Biochemist: The target is the HMA domain-containing protein from Methylococcaceae bacterium, and the binder is a minibinder of 92 residues.
Target sequence: MTQSATFIVTGMKCGGCEKNVIQKLTALEGVISAVADYKEHYVSIEFKPEIIEIDDLEDAIIAAGFGVE
Starting binder sequence: SGSIEMFPDPKKNMIYLIAKNEKEPVRLAMRTSELLIDEIKKQTGVTLSSSDVKVVILFNEITGENFIHFKFRKPVKLTESIAKKVLKLVQQ

A model of the two together, with the target as the first chain:
């Protein structure tokens, strides 16, 4: 089962930040794909909710150095 | 226009918004968060900042619905009155 979650994210300043957070998220078990947009201030993630929880996704974004509102 | 519904869940300290066929769910979520902060202050006296509101948008590809969750980092008295008032403002 696939679910999509979108987080409002602060602190991404360029395309390099987008690639970095995407790489960290897609390395997680249960994450299928991730999209980041620093201009529109979001990260959107497709994931398997039976494997990874929304709180773990948020924690990974924070661990990458960004704020989650 | 597409359908928009809003529901308080006071036990979870949350309000959620269901928006079908919404093309700009992030912008809707950000605007709704601001309206919720204002209305909560008006009805309850509790002052919140944007950092006090956690926003998560869940999209269901089968139904085309965006389930937008607003969880408050401080206890707030969430009522149907707040939800109904903000829903009306979002639809303007």
């Amino acid at each position: 089962m696939t679910q999509s979650a979108t987080f409002i994210v602060t602190g991404m300043k360029c395309g390099g930040c987008e690639k970095n957070v995407i790489q960290k998220l897609t390395a997680l078990e249960g994450v299928i794909s991730a999209v980041a947009d620093y201009k529109e201030h979001y990260v959107s993630i497709e994931f398997k909710p039976e494997i990874i929880e929304i709180d773990d996704l948020e924690d990974a974004i924070i661990a990458a150095g960004f704020g989650v509102e | 226009s597409g359908s928009i519904e809003m529901f308080p869940d006071p036990k979870k300290n949350m309000i959620y918004l269901i928006a079908k066929n919404e093309k700009e769910p992030v912008r809707l979520a950000m605007r709704t968060s601001e309206l919720l902060i204002d209305e909560i202050k008006k009805q309850t006296g509790v002052t919140l900042s944007s950092s006090d509101v956690k926003v998560v948008i869940l999209f269901n590809e089968i139904t085309g619905e965006n389930f937008i969750h607003f969880k408050f980092r401080k206890p707030v008295k969430l009522t149907e009155s707040i939800a109904k008032k903000v829903l009306k403002l979002v639809q303007q």
No one has measured binding here; every structure and every effect we discuss is a prediction model's output. The first candidate carries two edits, L58K in strand 3 and R73V in a loop. How does it fare?

Structural biologist: It is expected to hurt, so the starting design stays the running best. There, the binder's L58 packs against the target's A5 and I54, while R73 only grazes E58, V68 and E69. With both edits, the model no longer places the binder with confidence, so the new contacts can't be read. A likely reason is that K58 brings a charge to a greasy patch, but R73V changed too, and the pair can't be separated.

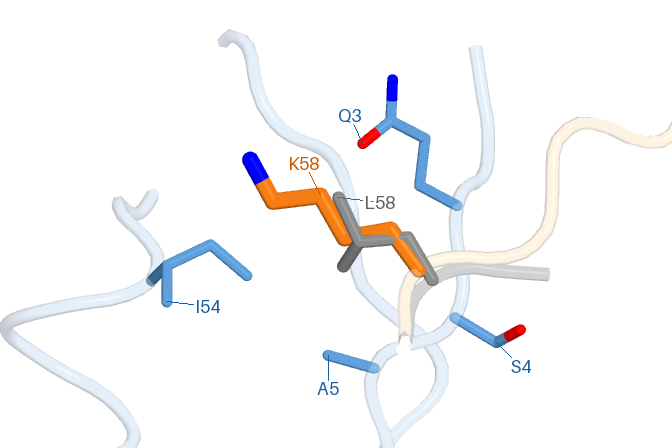
Close-up of L58K, with the old side chain in gray, the new one in orange and the target's Q3, S4, A5 and I54 in blue. Each close-up shows one of several predicted models, with close polar atoms joined by dashes; some don't hold up in repeat predictions, and the text doesn't count them.

Biochemist: Back on the starting design, take V26S in helix 1 together with K54H in strand 3.

Structural biologist: This pair, too, is expected to hurt, and the running best is unchanged. Before the edits, V26 rests on the target's Y42, and K54 both packs on E58 and forms a salt bridge with it. Afterward there is no dependable placement to inspect. Serine is smaller and more polar than valine, and histidine is mostly uncharged near neutral pH, so either edit could plausibly weaken its contact. Which one matters more is unknown.

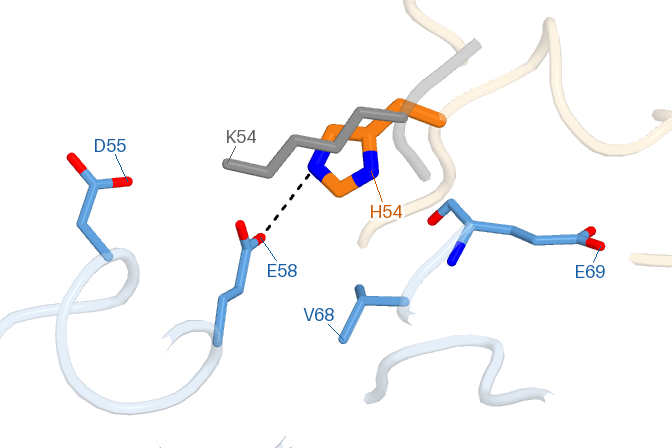
Close-up of K54H, with the target's D55, E58, V68 and E69.

Biochemist: Next, A29P in helix 1 with I57Y in strand 3.

Structural biologist: Expected to hurt; the candidate is dropped. A29 has no lasting contact with the target. I57 does: it packs on the target's T6, and its backbone hydrogen-bonds to T6's backbone. The model can't settle on a pose for the edited binder. Proline generally sits badly inside a helix, and tyrosine is much bulkier than isoleucine, so both edits are suspects and neither is isolated.

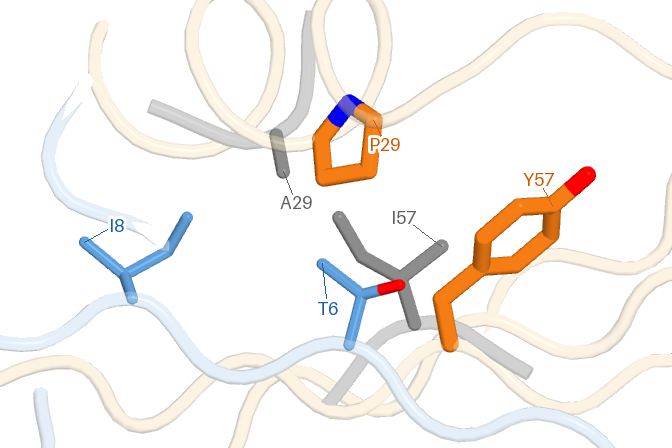
Close-up of I57Y and A29P, with the target's T6 and I8.

Biochemist: What about position 57 by itself? The edit is I57T, which keeps a branched side chain but adds a hydroxyl.

Structural biologist: On its own, I57T is expected to hurt, and the running best stays put. The starting point is the same packing and backbone pairing with the target's T6, and again no trustworthy pose comes back. Because this is a single edit, the predicted loss belongs to it. Threonine is smaller and more polar than isoleucine, which may suit this contact less well.

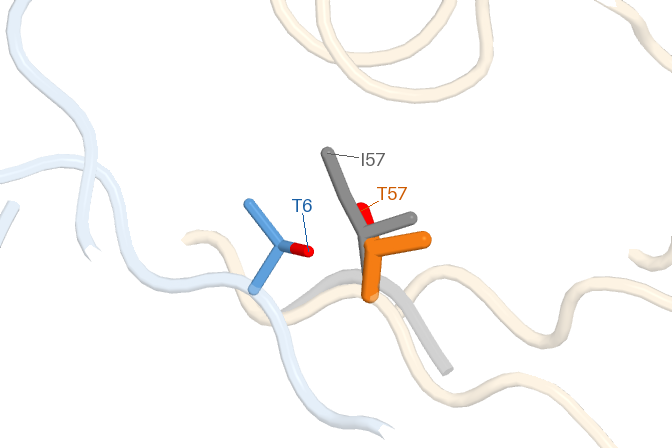
Close-up of I57T, with the target's T6.

Biochemist: Then I57L, which stays greasy and has the same number of atoms.

Structural biologist: That swap is also expected to hurt, so I57 remains. The original contacts with the target's T6 are the ones just described, and the edited complex is not confidently placed. Polarity can't be the whole story, since leucine is as oily as isoleucine. The shape of the side chain may matter, though the contacts alone don't prove it.

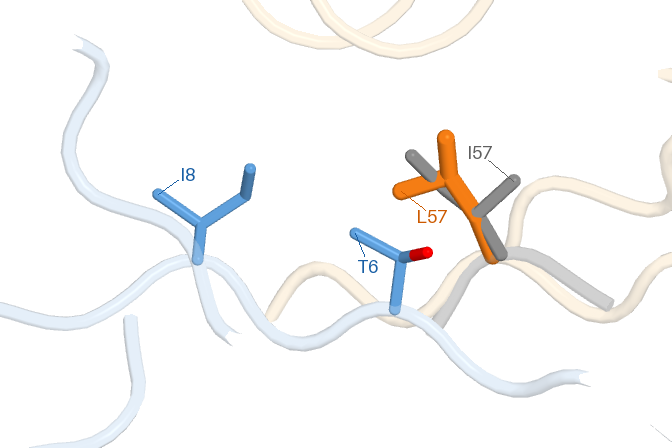
Close-up of I57L, with the target's T6 and I8.

Biochemist: The next candidate combines M30N in helix 1 with V56I in strand 3.

Structural biologist: It is expected to hurt, and the running best carries on as before. M30 packs on the target's I8, and V56 packs on F7. Once both are edited, the predicted position of the binder becomes unreliable. Polar asparagine is a poor match for greasy I8, which may contribute, but V56I arrived in the same candidate and its share is unknown.

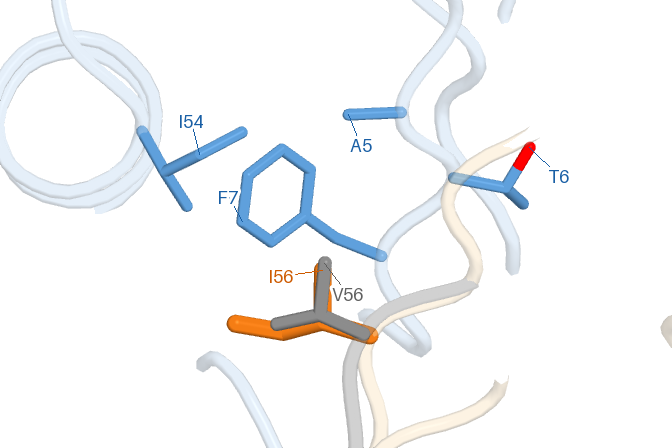
Close-up of V56I, with the target's A5, T6, F7 and I54.

Biochemist: Position 57 again, with the mildest change so far: I57V, one carbon shorter and still branched.

Structural biologist: Even this is expected to hurt, and I57 is kept. The packing and backbone hydrogen bond to the target's T6 can't be confirmed in the edited complex, because its pose is uncertain. Valine offers a little less greasy surface. Taken with the threonine and leucine results, this suggests that both the size and the shape of isoleucine count here.

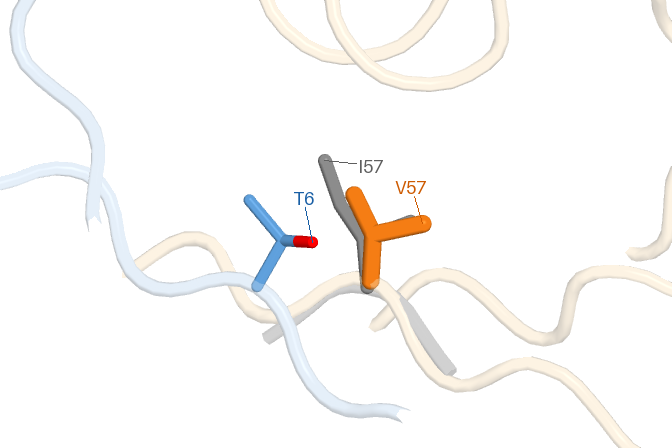
Close-up of I57V, with the target's T6.

Biochemist: Now L58A alone, a trim of the strand 3 leucine.

Structural biologist: Trimming it is expected to hurt; the candidate is not carried forward. L58 covers the target's A5 and I54 in the running best, and the model finds no secure arrangement with A58. Alanine is still nonpolar but much smaller, so the probable cause is lost greasy contact. As a single edit, it shows that the leucine itself matters to the prediction.

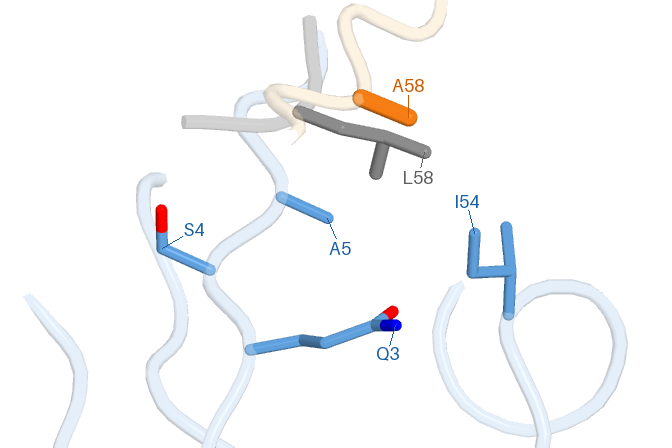
Close-up of L58A, with the target's Q3, S4, A5 and I54.

Biochemist: The same L58A, now joined by R73I in the loop?

Structural biologist: The combination is expected to hurt, leaving the running best as it was. L58 gives up its place on the target's A5 and I54, and R73 its light touch on E58, V68 and E69, with no confident pose to show what replaces them. L58A is already unfavorable alone, and adding R73I doesn't rescue it. Isoleucine also lacks the positive charge that could attract E58 and E69, but its separate effect isn't tested.

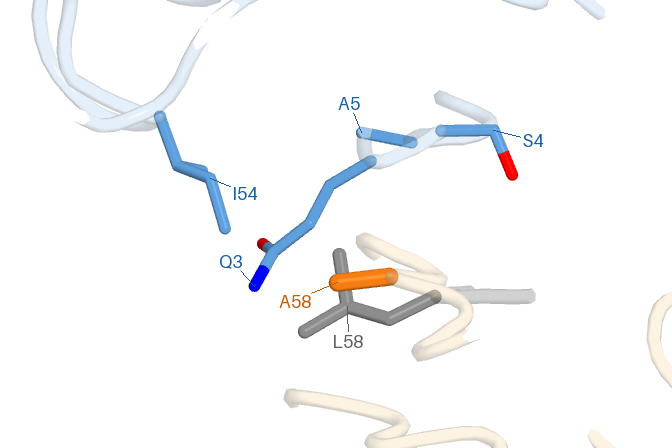
Close-up of L58A, with the target's Q3, S4, A5 and I54.

Biochemist: V56T in strand 3 and E61F in the loop after it come next.

Structural biologist: This candidate is expected to make essentially no difference, and without a gain it isn't adopted. Here the contacts can be read. T56 still packs on the target's F7, as V56 did. E61 sits near the target's E46, two like charges, whereas F61 packs on S4 and E46. Those new contacts bring no predicted benefit overall; whether one edit offsets the other can't be told.

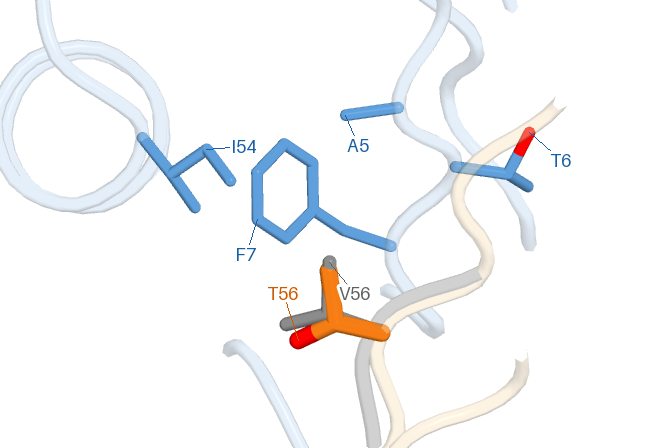
Close-up of V56T, with the target's A5, T6, F7 and I54.

Biochemist: Two neighbors in strand 3 now change together: I57V and L58M.

Structural biologist: Together they are expected to hurt, so both original residues stay. I57 pairs with and packs on the target's T6, L58 packs on A5 and I54, and neither set of contacts can be traced in a confident pose afterward. I57V is unfavorable alone, which may account for the result. Methionine is greasy and of fair size, so L58M can't be judged from this pair.

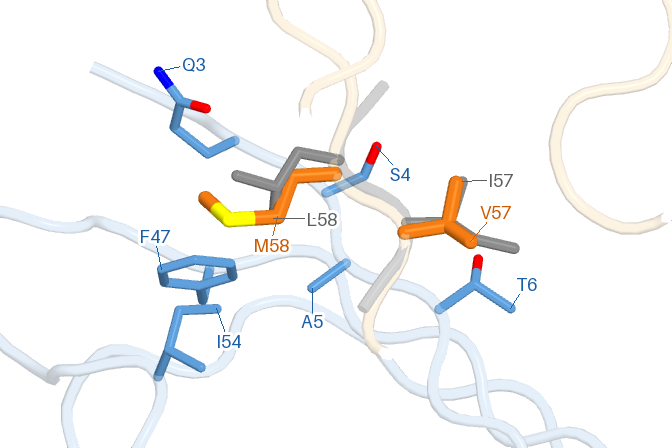
Close-up of L58M and I57V, with the target's Q3, S4, A5, T6, F47 and I54.

Biochemist: Moving to the loop before strand 3, the edits are S50T and S51K.

Structural biologist: The pair is expected to help, and this candidate becomes the running best. S50 only brushes the target's E69, and S51 has no stable contact. After the edits, T50 hydrogen-bonds to E69 and K51 comes lightly within reach of it. A positive lysine near a negative glutamate is a sensible match, but the two edits came together and share the credit.

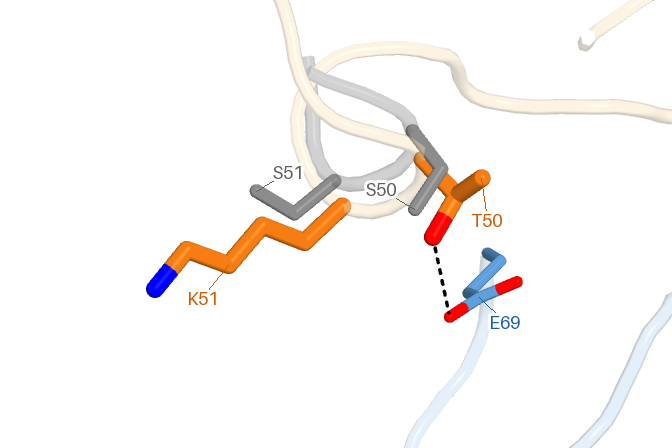
Close-up of S50T and S51K, with the target's E69.

Biochemist: With T50 and K51 in place, consider R73D, which reverses the charge in that loop.

Structural biologist: Reversing it is expected to hurt, so R73 stays. In the running best, R73's side chain hydrogen-bonds to the backbone of the target's V68; D73 has no steady contact. The changes spread: the salt bridges from R27 to E40 and from K54 to E58 disappear, and V55's backbone hydrogen bond moves from E69 to I8. V26 gains packing on I8, evidently not enough to compensate. An acid close to the target's E58 and E69 probably meets repulsion.

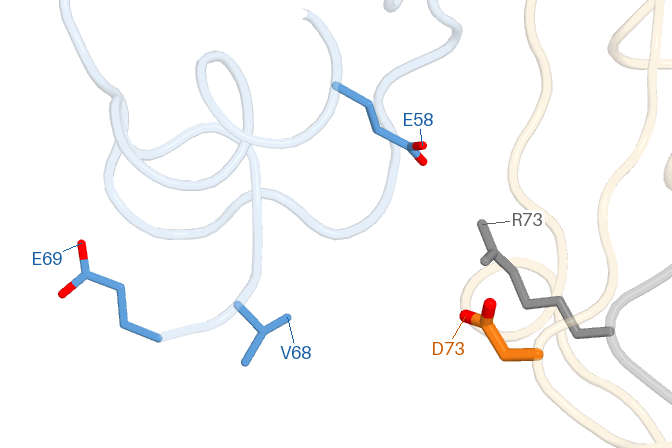
Close-up of R73D, with the target's E58, V68 and E69.

Biochemist: A29L in helix 1 is then paired with another K54H.

Structural biologist: It is expected to hurt, and the running best doesn't change. L29 now packs on the target's I8, where A29 hardly reached, but M30 loses its own packing there. K54 had salt bridges to D55 and E58; H54 instead hydrogen-bonds to E58 and to the backbone of E69, and packs on E69. Giving up lysine's full charge beside these acids may cost more than the new contacts return, though A29L could also play a part.

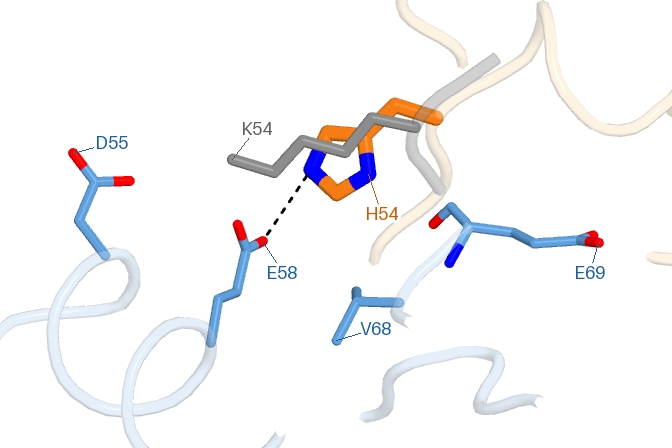
Close-up of K54H, with the target's D55, E58, V68 and E69.

Biochemist: The following candidate has K20L in strand 2 and E34K in helix 1.

Structural biologist: This one is expected to help, and it replaces the running best. Neither position has a steady contact with the target, before or after, so the contacts don't explain the gain. Nor can it be assigned to one edit or the other.

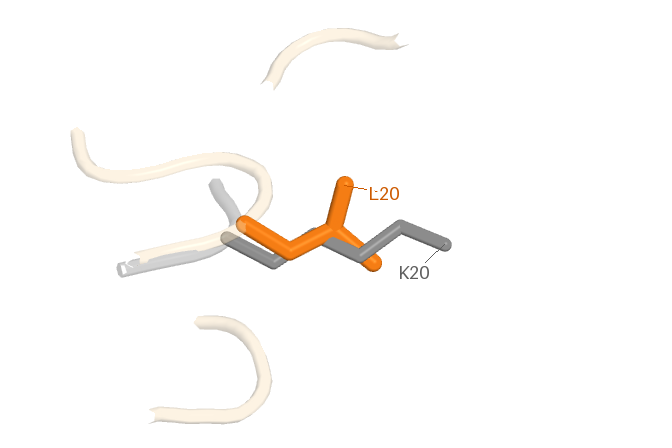
Close-up of K20L, with no target residue close enough to be drawn.

Biochemist: Building on that, S33K is a single edit in helix 1, right beside K34.

Structural biologist: S33K is expected to help by a large margin, and the running best now includes it. S33 makes no lasting contact, while K33 forms a salt bridge with the target's E69. K54 also gains packing on V68. Opposite charges meeting at E69 is the likeliest reason, and no other edit shares the credit.

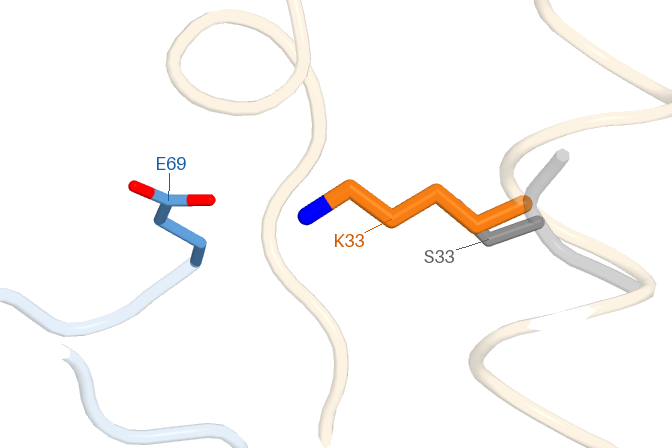
Close-up of S33K, with the target's E69.

Biochemist: On that background, what do I57T and F59M do in strand 3?

Structural biologist: They are expected to hurt badly, and the candidate is rejected. I57 packs on the target's T6 and pairs with its backbone; F59 makes a backbone hydrogen bond with S4. No reliable pose survives the edits. I57T was already unfavorable alone in the starting design, so it probably contributes, but F59M has no test of its own.

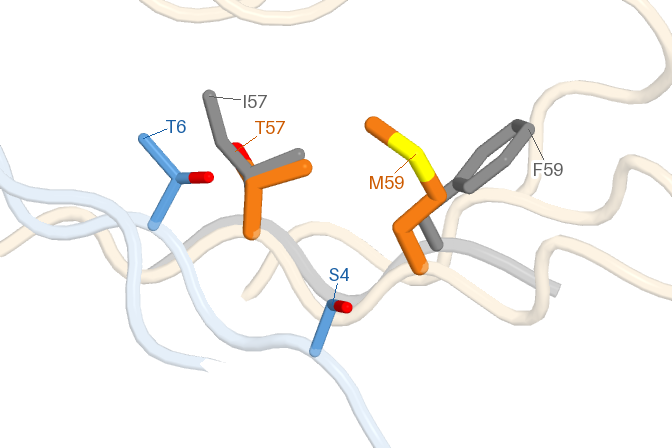
Close-up of I57T and F59M, with the target's S4 and T6.

Biochemist: Which candidate ends up as the overall best?

Structural biologist: The one with S50T, S51K, K20L, E34K and S33K. It is expected to be far better than the starting design, and its predicted interface is confident.
Final binder sequence: SGSIEMFPDPKKNMIYLIALNEKEPVRLAMRTKKLLIDEIKKQTGVTLSTKDVKVVILFNEITGENFIHFKFRKPVKLTESIAKKVLKLVQQ

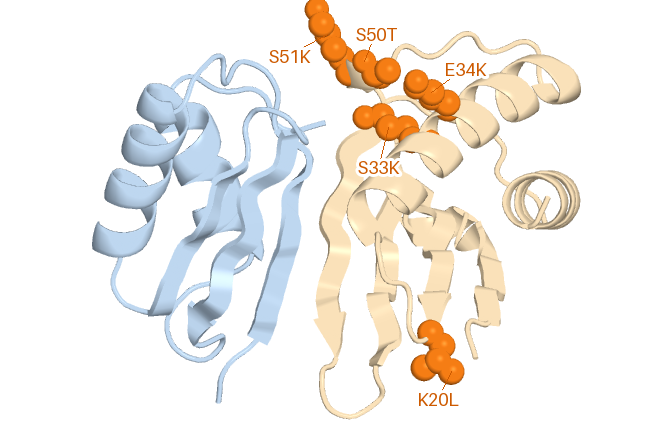
The whole final complex, with the target in pale blue, the binder in pale orange and the side chains that differ from the start as orange spheres.

Biochemist: So what does this target want from a binder?

Structural biologist: The predictions favor two things: a snug, greasy strand and positive charge around it. In strand 3, I57 on the target's T6 is the strictest position: valine, leucine and threonine each look worse alone. L58 should stay large and greasy over A5 and I54; alanine is too small, and lysine failed only in a pair. V56, on F7, seems more tolerant, since threonine is neutral alongside E61F. V55, I57 and F59 also supply backbone hydrogen bonds, to E69, T6 and S4. From helix 1, V26 on Y42 and M30 on I8 and H41 favor nonpolar side chains, though their polar replacements were tested only in pairs.

Biochemist: And the charges?

Structural biologist: The target presents E40, E58 and E69, and the final binder answers with R27 to E40, K54 and R73 to E58, and K33 to E69. K33 has the clearest support, as a single edit with a large predicted gain. T50 and K51 also contact E69, with their credit shared. Avoid an acid at position 73, and be wary of replacing K54 with histidine, which looked worse in both pairs that included it. The gain from K20L with E34K remains unexplained, so it offers no contact rule to copy.